# Tuning an antibody Fv against dUTP diphosphatase

The target, dUTP diphosphatase: MKIKLFQKDTKLPVKSHLPDSGFDIFMPCDLKLKALQTKTVGLNIGVMIPEGHAGMLVPRSSIAEKGLLIQTSIIDPDYTGEIHLIVTNCSFKTAKIKKGDRVCSLVAYSVLNPYLEIVEEFQKTDRGAKGLGSTGK

The starting Fv, numbered sequentially along each chain: VH: EVQLVESGGGLVQPGGSLRLSCAASGFTFSDYTMHWVRQATGKGLEWVSGINTYLYTDYPDSVKGRFTISRENAKNSLYLQMNSLRAGDTAVYYCARNLTPGNSEDQSMAVWGQGTTVTVSS VL: DIQMTQSPSTLSASVGDRVTITCRASQSVDSDLAWYQQKPGKAPKLLIYKASTLESGVPSRFSGSGSGTEFTLTISSLQPDDFATYYCKQYDEGFTFGQGTKVEIK

The predicted pose of the binder on its target:
């Protein structure tokens, strides 16, 4: 997966362990969030996601423990712009994230790209809606 | 008229428990962050707990683990469960509401009740 | 935790005097500071928030100033209704009240 660092001092995302699914992303600047405040911050990186895949930002437990909610973001293969972090402080305390803190993980995963077919009814299955799928009989 | 009315104060022995209630009226209770603030006789004000509209709660170290704030939005009611009470918890307890509703950064406590007295004594 | 120190602790004044109360924070609280008035046996009343914004219904003789670590409440011409205890409160990080300033009749 190709990565672009938007600033010369941008820290390269890392895997904590080789079998890990995600790359830890580092905060590029200090951030202060007052209670109930939402901020959007550029992470100074961009990635080229391979075709048939999607990227996703996922939260880390260390950030969640501070009462900070990180919005999940989907990164499509044709998006090569800067990745942004959107974070809300749901606690009563001013929260601080320092430059160099690990704030989220980037996970790349395979996705199906189906075409939608509109149907009026589904075919019967063994598991289906159990009871619901079989009650029309 | 916006009102907050506290109840449930009383005399309790050290190590005992007590539950305070605050009845709210005249505003949309579920839209506001609510607090408990206490004041010992002849002393200053001390923030004791808060609960926001997302139900996140917070406490100072002096009461953390012993006190639990909760709210019932359907009943316009705020509660403070106080356990393992100590003589130092003796105070008038006020229910307070923030000035502005919702996700405001302004945490000014603009509406106060008249308080309920808690006495922790052998 | 942010410590809030008020001075003076007690202030004697006459009707018509200009009264000044100071509040100092142990670290910057930006402008996230409120002033409260409390009379004996009554709940506190919000006077000023965001350091200098007057709450609705508060007389214009009250004013607040300051930012960072130093804040001042001023009563331009003291009235009989103003004899009370005054508290500052920071709300930048958590909530901490000053110890109070009692304004008494001289």
């Amino acid at each position: 997966m190709k990565i672009k660092l938007f600033q010369k001092d941008t820290k390269l995302p890392v895997k904590s362990h080789l079998p890990d699914s995600g790359f830890d992303i580092f905060m590029p600047c200090d951030l202060k969030l007052k209670a109930l405040q939402t901020k959007t911050v550029g992470l100074n990186i961009g990635v080229m996601i391979p075709e048939g895949h999607a990227g996703m930002l996922v939260p880390r437990s260390s950030i969640a423990e501070k009462g900070l909610l990180i919005q999940t973001s989907i990164i499509d293969p044709d998006y090569t712009g800067e990745i942004h972090l959107i974070v809300t402080n749901c606690s009563f305390k001013t929260a601080k994230i320092k430059k160099g803190d690990r704030v989220c993980s980037l996970v790349a995963y395979s996705v199906l790209n189906p075409y939608l077919e509109i149907v009026e009814e589904f075919q019967k299955t063994d598991r289906g809606a159990k009871g619901l799928g079989s009650t029309g009989k | 008229e916006v009102q907050l009315v506290e109840s449930g104060g009383g005399l309790v022995q050290p190590g005992g428990s007590l539950r305070l209630s605050c009845a709210a009226s005249g505003f949309t209770f579920s839209d506001y962050t609510m607090h408990w603030v206490r004041q010992a006789t002849g002393k200053g004000l001390e923030w004791v707990s808060g609960i926001n509209t997302y139900l996140y709660t917070d406490y100072p170290d002096s009461v953390k683990g012993r006190f639990t704030i909760s709210r019932e939005n359907a009943k316009n009611s705020l509660y403070l469960q106080m356990n393992s009470l100590r003589a130092g918890d003796t105070a008038v307890y006020y229910c307070a509401r923030n000035l502005t509703p919702g996700n405001s950064e302004d945490q000014s406590m603009a509406v106060w009740g008249q308080g309920t007295t808690v006495t922790v004594s052998s | 935790d942010i410590q809030m120190t008020q001075s003076p602790s007690t202030l004697s004044a006459s009707v018509g005097d200009r009264v000044t109360i100071t509040c100092r924070a142990s670290q910057s609280v930006d402008s996230d500071l409120a002033w409260y008035q409390q009379k004996p046996g009554k709940a506190p009343k919000l006077l000023i928030y965001k350091a200098s914004t007057l709450e609705s219904g508060v007389p214009s003789r009250f004013s607040g100033s300051g930012s960072g670590t130093e804040f001042t409440l001023t009563i331009s011409s003291l009235q009989p209704d103003d004899f009370a205890t005054y508290y500052c409160k920071q709300y930048d990080e958590g909530f901490t009240f000053g110890q109070g300033t009692k304004v008494e009749i001289k």

All structures and binding effects here came from computation rather than measurement.

## 1. Heavy-chain H35I

In the H35I mutant, predicted recognition of the target was better. The starting design had no reliable pose, so the original contacts of His35, in CDR-H1, were unknown. The new Ile35 made no consistent contact with the target, leaving the gain without a direct explanation. A hydrophobic residue here may have helped support the neighbouring loops. The mutant became the best design so far.

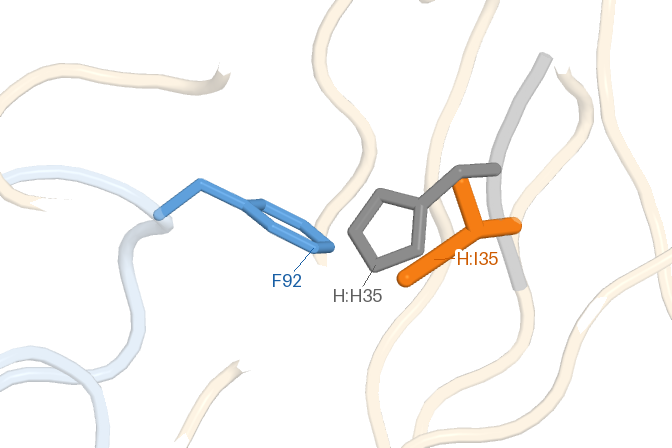
Heavy-chain H35I and target Phe92, with the old side chain in gray, the new one in orange and the target in blue. The close-ups each come from a single predicted structure, whose polar contacts are dashed; only those that persist from model to model count as bonds in the text.

## 2. Light-chain D30E

Next came D30E, which lowered the predicted affinity relative to the best design so far. Asp30, in CDR-L1, formed salt bridges with target Lys32 and Lys34, and glutamate kept both. Elsewhere, heavy-chain Glu105 came off target Lys34, and light-chain Asp92 lost its backbone hydrogen bond to target Thr94. The longer side chain may have preserved the charge pairing at the cost of shifting its neighbours. Asp30 stayed.

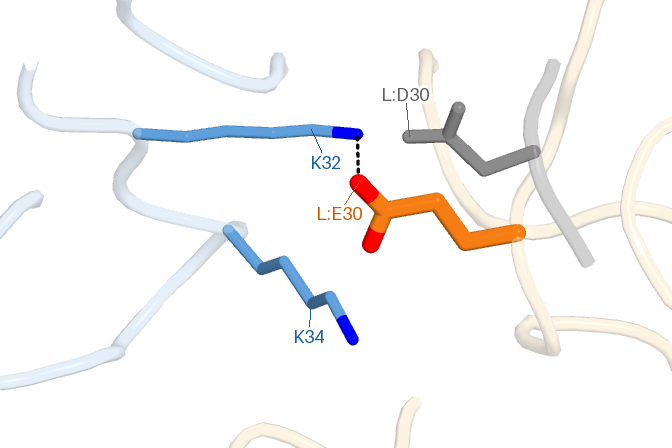
Light-chain D30E with target Lys32 and Lys34.

## 3. Light-chain F95W

Mutant F95W, modelled against the target, showed a loss in affinity. Phe95, in CDR-L3, packed against target Phe92, whereas tryptophan only grazed it. Heavy-chain Asp58 gained a salt bridge to target Lys93, but heavy-chain Asn52 and Tyr54 lost their packing on target Leu36 and Thr88, respectively. The backbone hydrogen bond from light-chain Gly94 to target Phe92 also disappeared. The larger ring apparently fitted poorly, and Phe95 was kept.

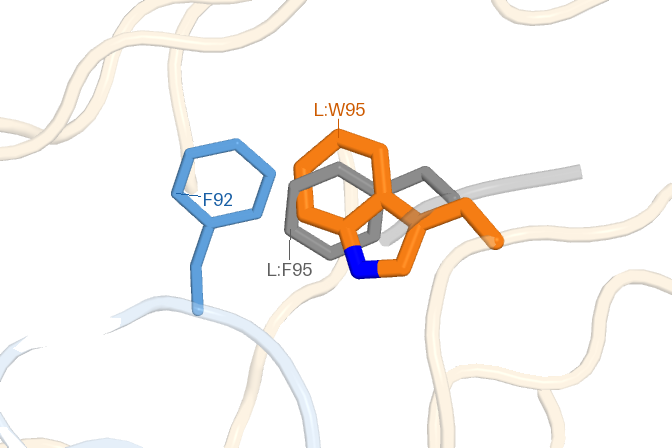
Light-chain F95W with target Phe92.

## 4. Heavy-chain N52V and T57L

With N52V and T57L together, predicted recognition was far poorer. In CDR-H2, Asn52 had packed against target Leu36 and Phe92 and hydrogen-bonded to the backbone of Cys90, while Thr57 had only brushed Phe92. The double mutant had no dependable pose. Valine's side chain cannot make that hydrogen bond, which is one plausible cause, but the two substitutions were not tested separately. Both were discarded.

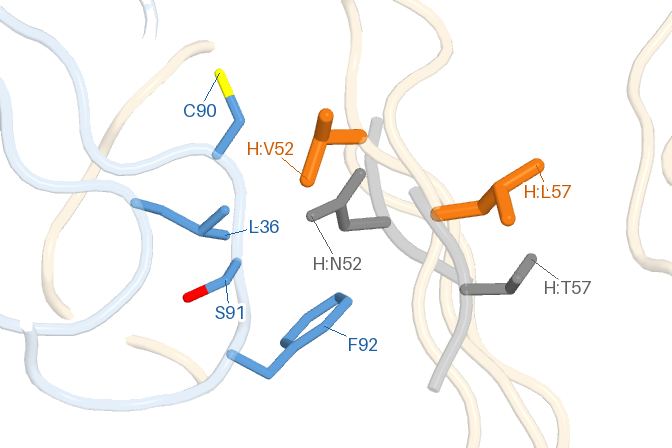
Heavy-chain N52V and T57L with target Leu36, Cys90, Ser91 and Phe92.

## 5. Heavy-chain E105Y

With E105Y, the computed affinity rose above that of the best design so far. Glu105, in CDR-H3, had rested against target Lys34 without forming a salt bridge. Tyrosine kept that packing and extended it to target Gln37. A broad, uncharged side chain can lie along the hydrocarbon portions of lysine and glutamine, and it probably cost less to shield from water than a carboxylate. E105Y joined H35I in the best design so far.

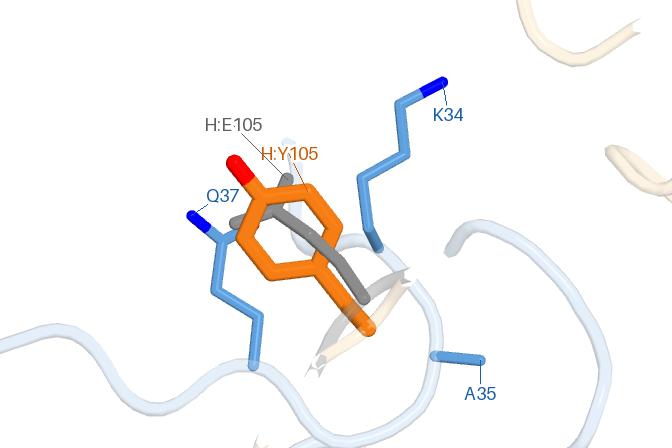
Heavy-chain E105Y with target Lys34, Ala35 and Gln37.

## 6. Light-chain F95M

Mutant F95M gave a predicted loss in affinity. Like tryptophan, methionine replaced the packing of Phe95 on target Phe92 with a glancing touch. A new contact between heavy-chain Tyr56 and target Gly67 did not make up the difference. With both a larger ring and a flexible chain faring worse, this spot seemed to want the shape of phenylalanine as well as its hydrophobicity. Phe95 remained.

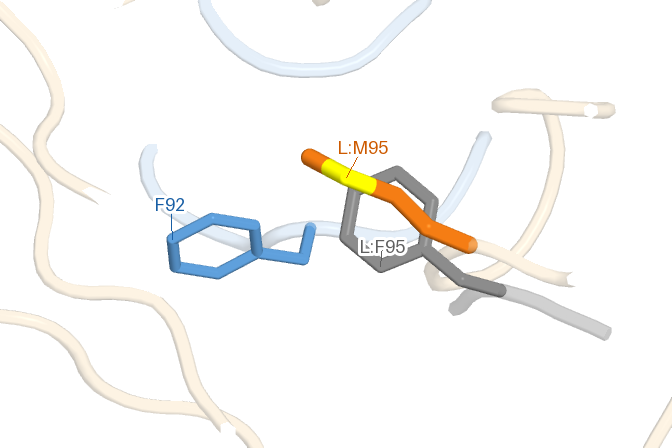
Light-chain F95M with target Phe92.

## 7. Heavy-chain Y56M

In the Y56M mutant, modelled recognition of the target was poorer. Tyr56, in CDR-H2, packed against target Cys90, and so did methionine. The only contact lost was between heavy-chain Gln107 and target Ala35, so the contacts offered little explanation. A rigid ring may simply have covered this surface better than a flexible chain. Tyr56 was retained.

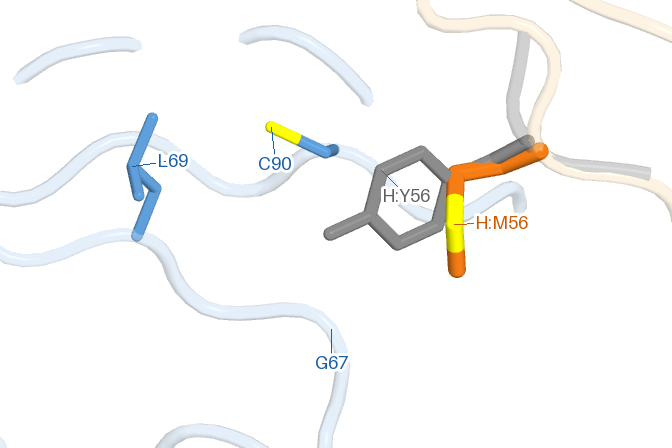
Heavy-chain Y56M with target Gly67, Leu69 and Cys90.

## 8. Heavy-chain I51V

The I51V substitution neither clearly raised nor lowered the predicted affinity. Isoleucine and valine at this CDR-H2 position both made only marginal contact with target Phe92, so there was probably little to lose by trimming one carbon. Heavy-chain Gln107 lost its packing on target Ala35 and its hydrogen bond to the Phe92 backbone, at no evident cost. The best design so far kept Ile51.

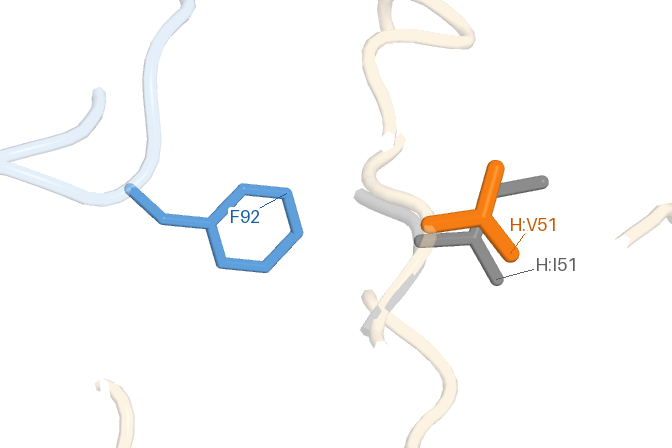
Heavy-chain I51V with target Phe92.

## 9. Heavy-chain Y105D

Mutant Y105D showed a large loss in computed affinity. Tyrosine had covered target Lys34 and Gln37, but aspartate left both and merely skimmed Ala35. Heavy-chain Tyr56 picked up a contact with target Gly67. Although a nearby lysine might seem to invite an acid, no salt bridge formed. Aspartate was probably too short and too polar to stand in for the ring, and Tyr105 stayed.

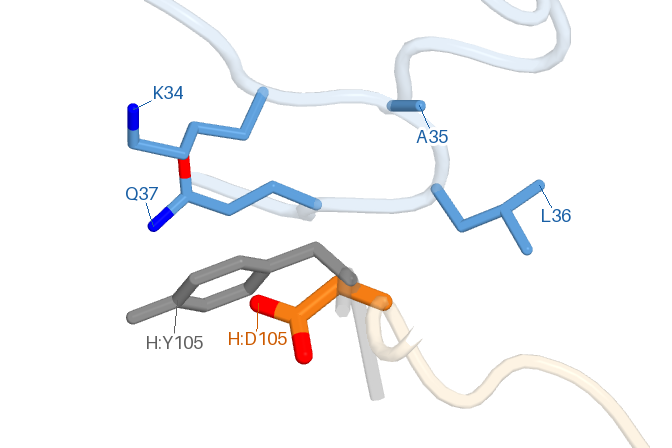
Heavy-chain Y105D with target Lys34, Ala35, Leu36 and Gln37.

## 10. Heavy-chain N103H

In the N103H mutant, predicted recognition was essentially intact. Asn103, in CDR-H3, lay just within reach of target Leu36, and histidine made no lasting contact. Heavy-chain Gln107 again let go of target Ala35 and Phe92 without an apparent penalty. Position 103 seemed peripheral to the interface, and the substitution was not carried forward.

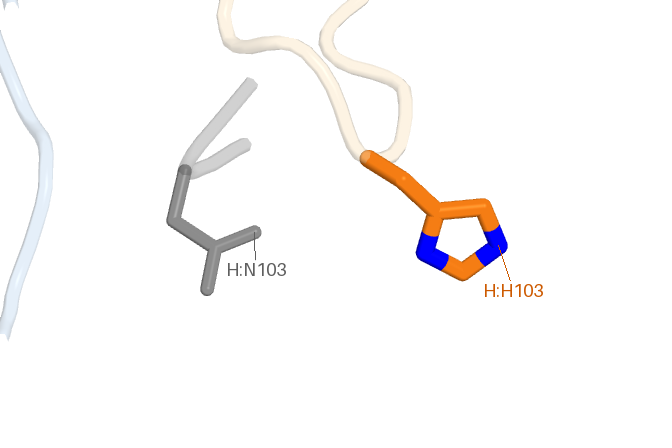
Heavy-chain N103H, with the old binder superimposed on the new pose and no target residue near enough to draw.

## 11. Heavy-chain Y105R

With Y105R, the expected affinity fell below that of the best design so far. Arginine kept tyrosine's packing on target Lys34 and Gln37, added Leu36, and hydrogen-bonded to the Ala35 backbone. However, it also put a positive charge beside Lys34, while heavy-chain Lys64 ended up near target Lys93.

Other contacts were reshuffled. In the heavy chain, Asn52 lost target Leu36, Tyr54 lost Thr88, Tyr56 gained Gly67, and Gln107 traded Ala35 for Leu36. Charge repulsion and disturbed packing probably outweighed arginine's extra contacts. Tyr105 was kept.

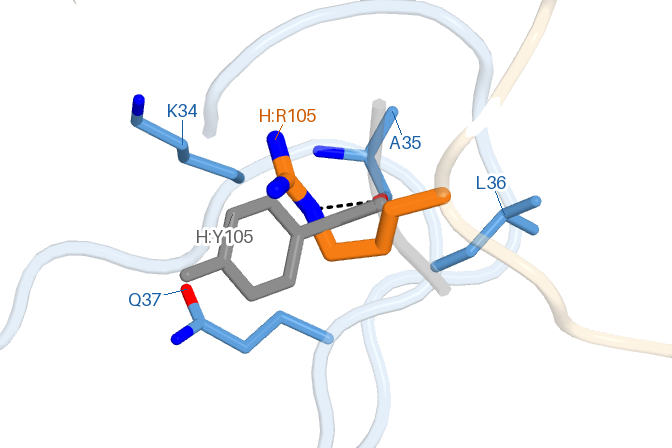
Heavy-chain Y105R with target Lys34, Ala35, Leu36 and Gln37.

## 12. Light-chain E93Q and G94A

The double mutant E93Q and G94A gave a predicted gain in affinity. In CDR-L3, Glu93 had packed against target Lys93. Glutamine kept this contact and added a hydrogen bond to the backbone of target Thr94, plausibly because its amide can act as a donor. Ala94 preserved glycine's backbone hydrogen bond with target Phe92 and added packing against Lys93.

The gain came even though light-chain Asp92 lost a salt bridge to target Lys34. Neither substitution could be credited alone, and both entered the best design so far.

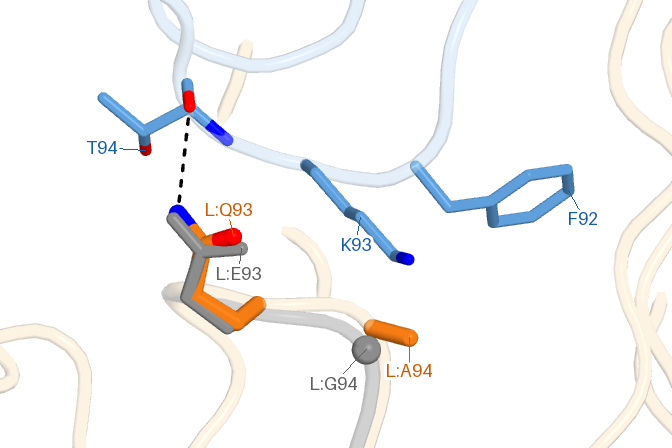
Light-chain E93Q and G94A with target Phe92, Lys93 and Thr94.

## 13. Heavy-chain G102V

In the G102V mutant, modelled recognition of the target was about the same. Gly102, in CDR-H3, had scarcely touched target Leu36, and valine found no stable contact. Light-chain Asp92 regained its salt bridge to target Lys34 with no clear benefit, suggesting that this pairing was not decisive. Gly102 stayed.

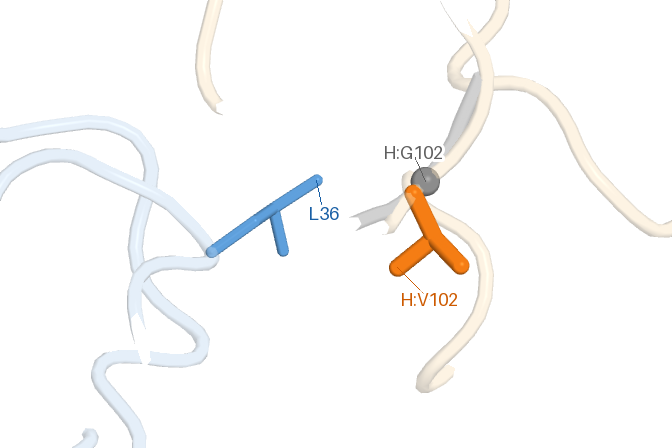
Heavy-chain G102V with target Leu36.

## 14. Heavy-chain Y105L

The Y105L substitution left the predicted affinity roughly level with the best design so far. Leucine kept tyrosine's packing on target Gln37 but not on Lys34, and heavy-chain Gln107 once more lost its contacts with target Ala35 and Phe92. An aromatic ring thus seemed unnecessary here, provided the side chain was uncharged and reasonably bulky. With no gain on offer, Tyr105 was retained.

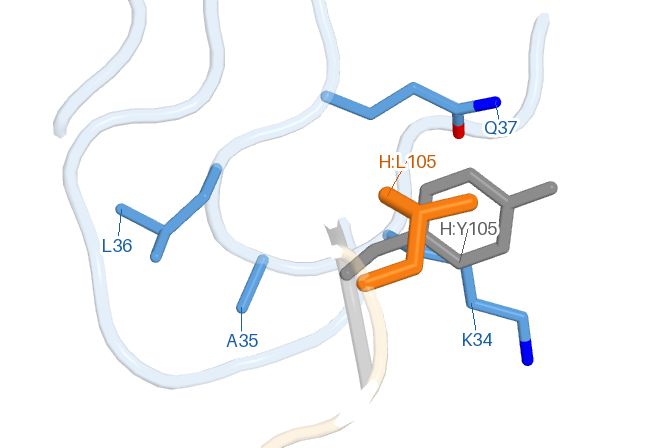
Heavy-chain Y105L with target Lys34, Ala35, Leu36 and Gln37.

## What this target wants from a binder

The best design overall came from mutant 12 and carried heavy-chain H35I and E105Y with light-chain E93Q and G94A. It was predicted to bind far better than the start, with moderate confidence in the modelled interface.

Its sequence: VH: EVQLVESGGGLVQPGGSLRLSCAASGFTFSDYTMIWVRQATGKGLEWVSGINTYLYTDYPDSVKGRFTISRENAKNSLYLQMNSLRAGDTAVYYCARNLTPGNSYDQSMAVWGQGTTVTVSS VL: DIQMTQSPSTLSASVGDRVTITCRASQSVDSDLAWYQQKPGKAPKLLIYKASTLESGVPSRFSGSGSGTEFTLTISSLQPDDFATYYCKQYDQAFTFGQGTKVEIK

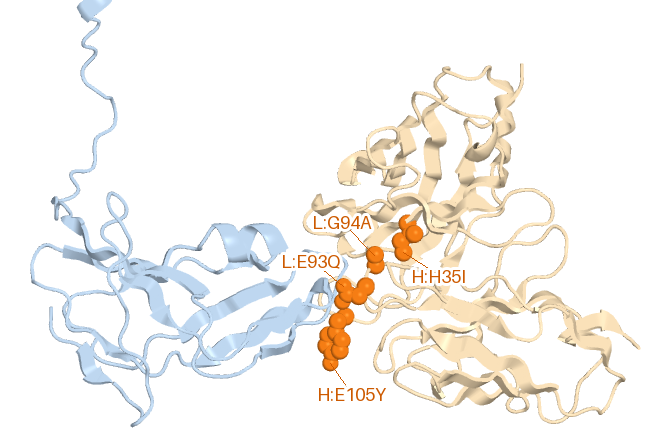
The final complex, with the target in pale blue, the binder in pale orange and side chains that differ from the start as orange spheres.

The predictions favored close packing around target Phe92, supplied by light-chain Phe95 and heavy-chain Thr33, Asn52 and Asp58. Asn52 also hydrogen-bonded to the target Cys90 backbone, while heavy-chain Tyr54 and Tyr56 between them covered target Leu36, Thr88 and Cys90. Near target Gln37, a bulky neutral residue such as tyrosine or leucine suited heavy-chain position 105. Isoleucine was preferred to histidine at heavy-chain position 35, despite making no steady contact.

On the light chain, Asp30 and Asp32 paired with target Lys32 and Lys34, respectively. Asp92, Gln93 and Ala94 held target Phe92 through Thr94, largely by hydrogen bonds to its backbone.

The predictions disfavored either charge at heavy-chain position 105, methionine at heavy-chain 56, and the combined N52V and T57L substitutions. They also argued against lengthening light-chain Asp30 or replacing Phe95 with tryptophan or methionine. The substitutions tried at the fringe, at heavy-chain positions 51, 102 and 103, made little predicted difference.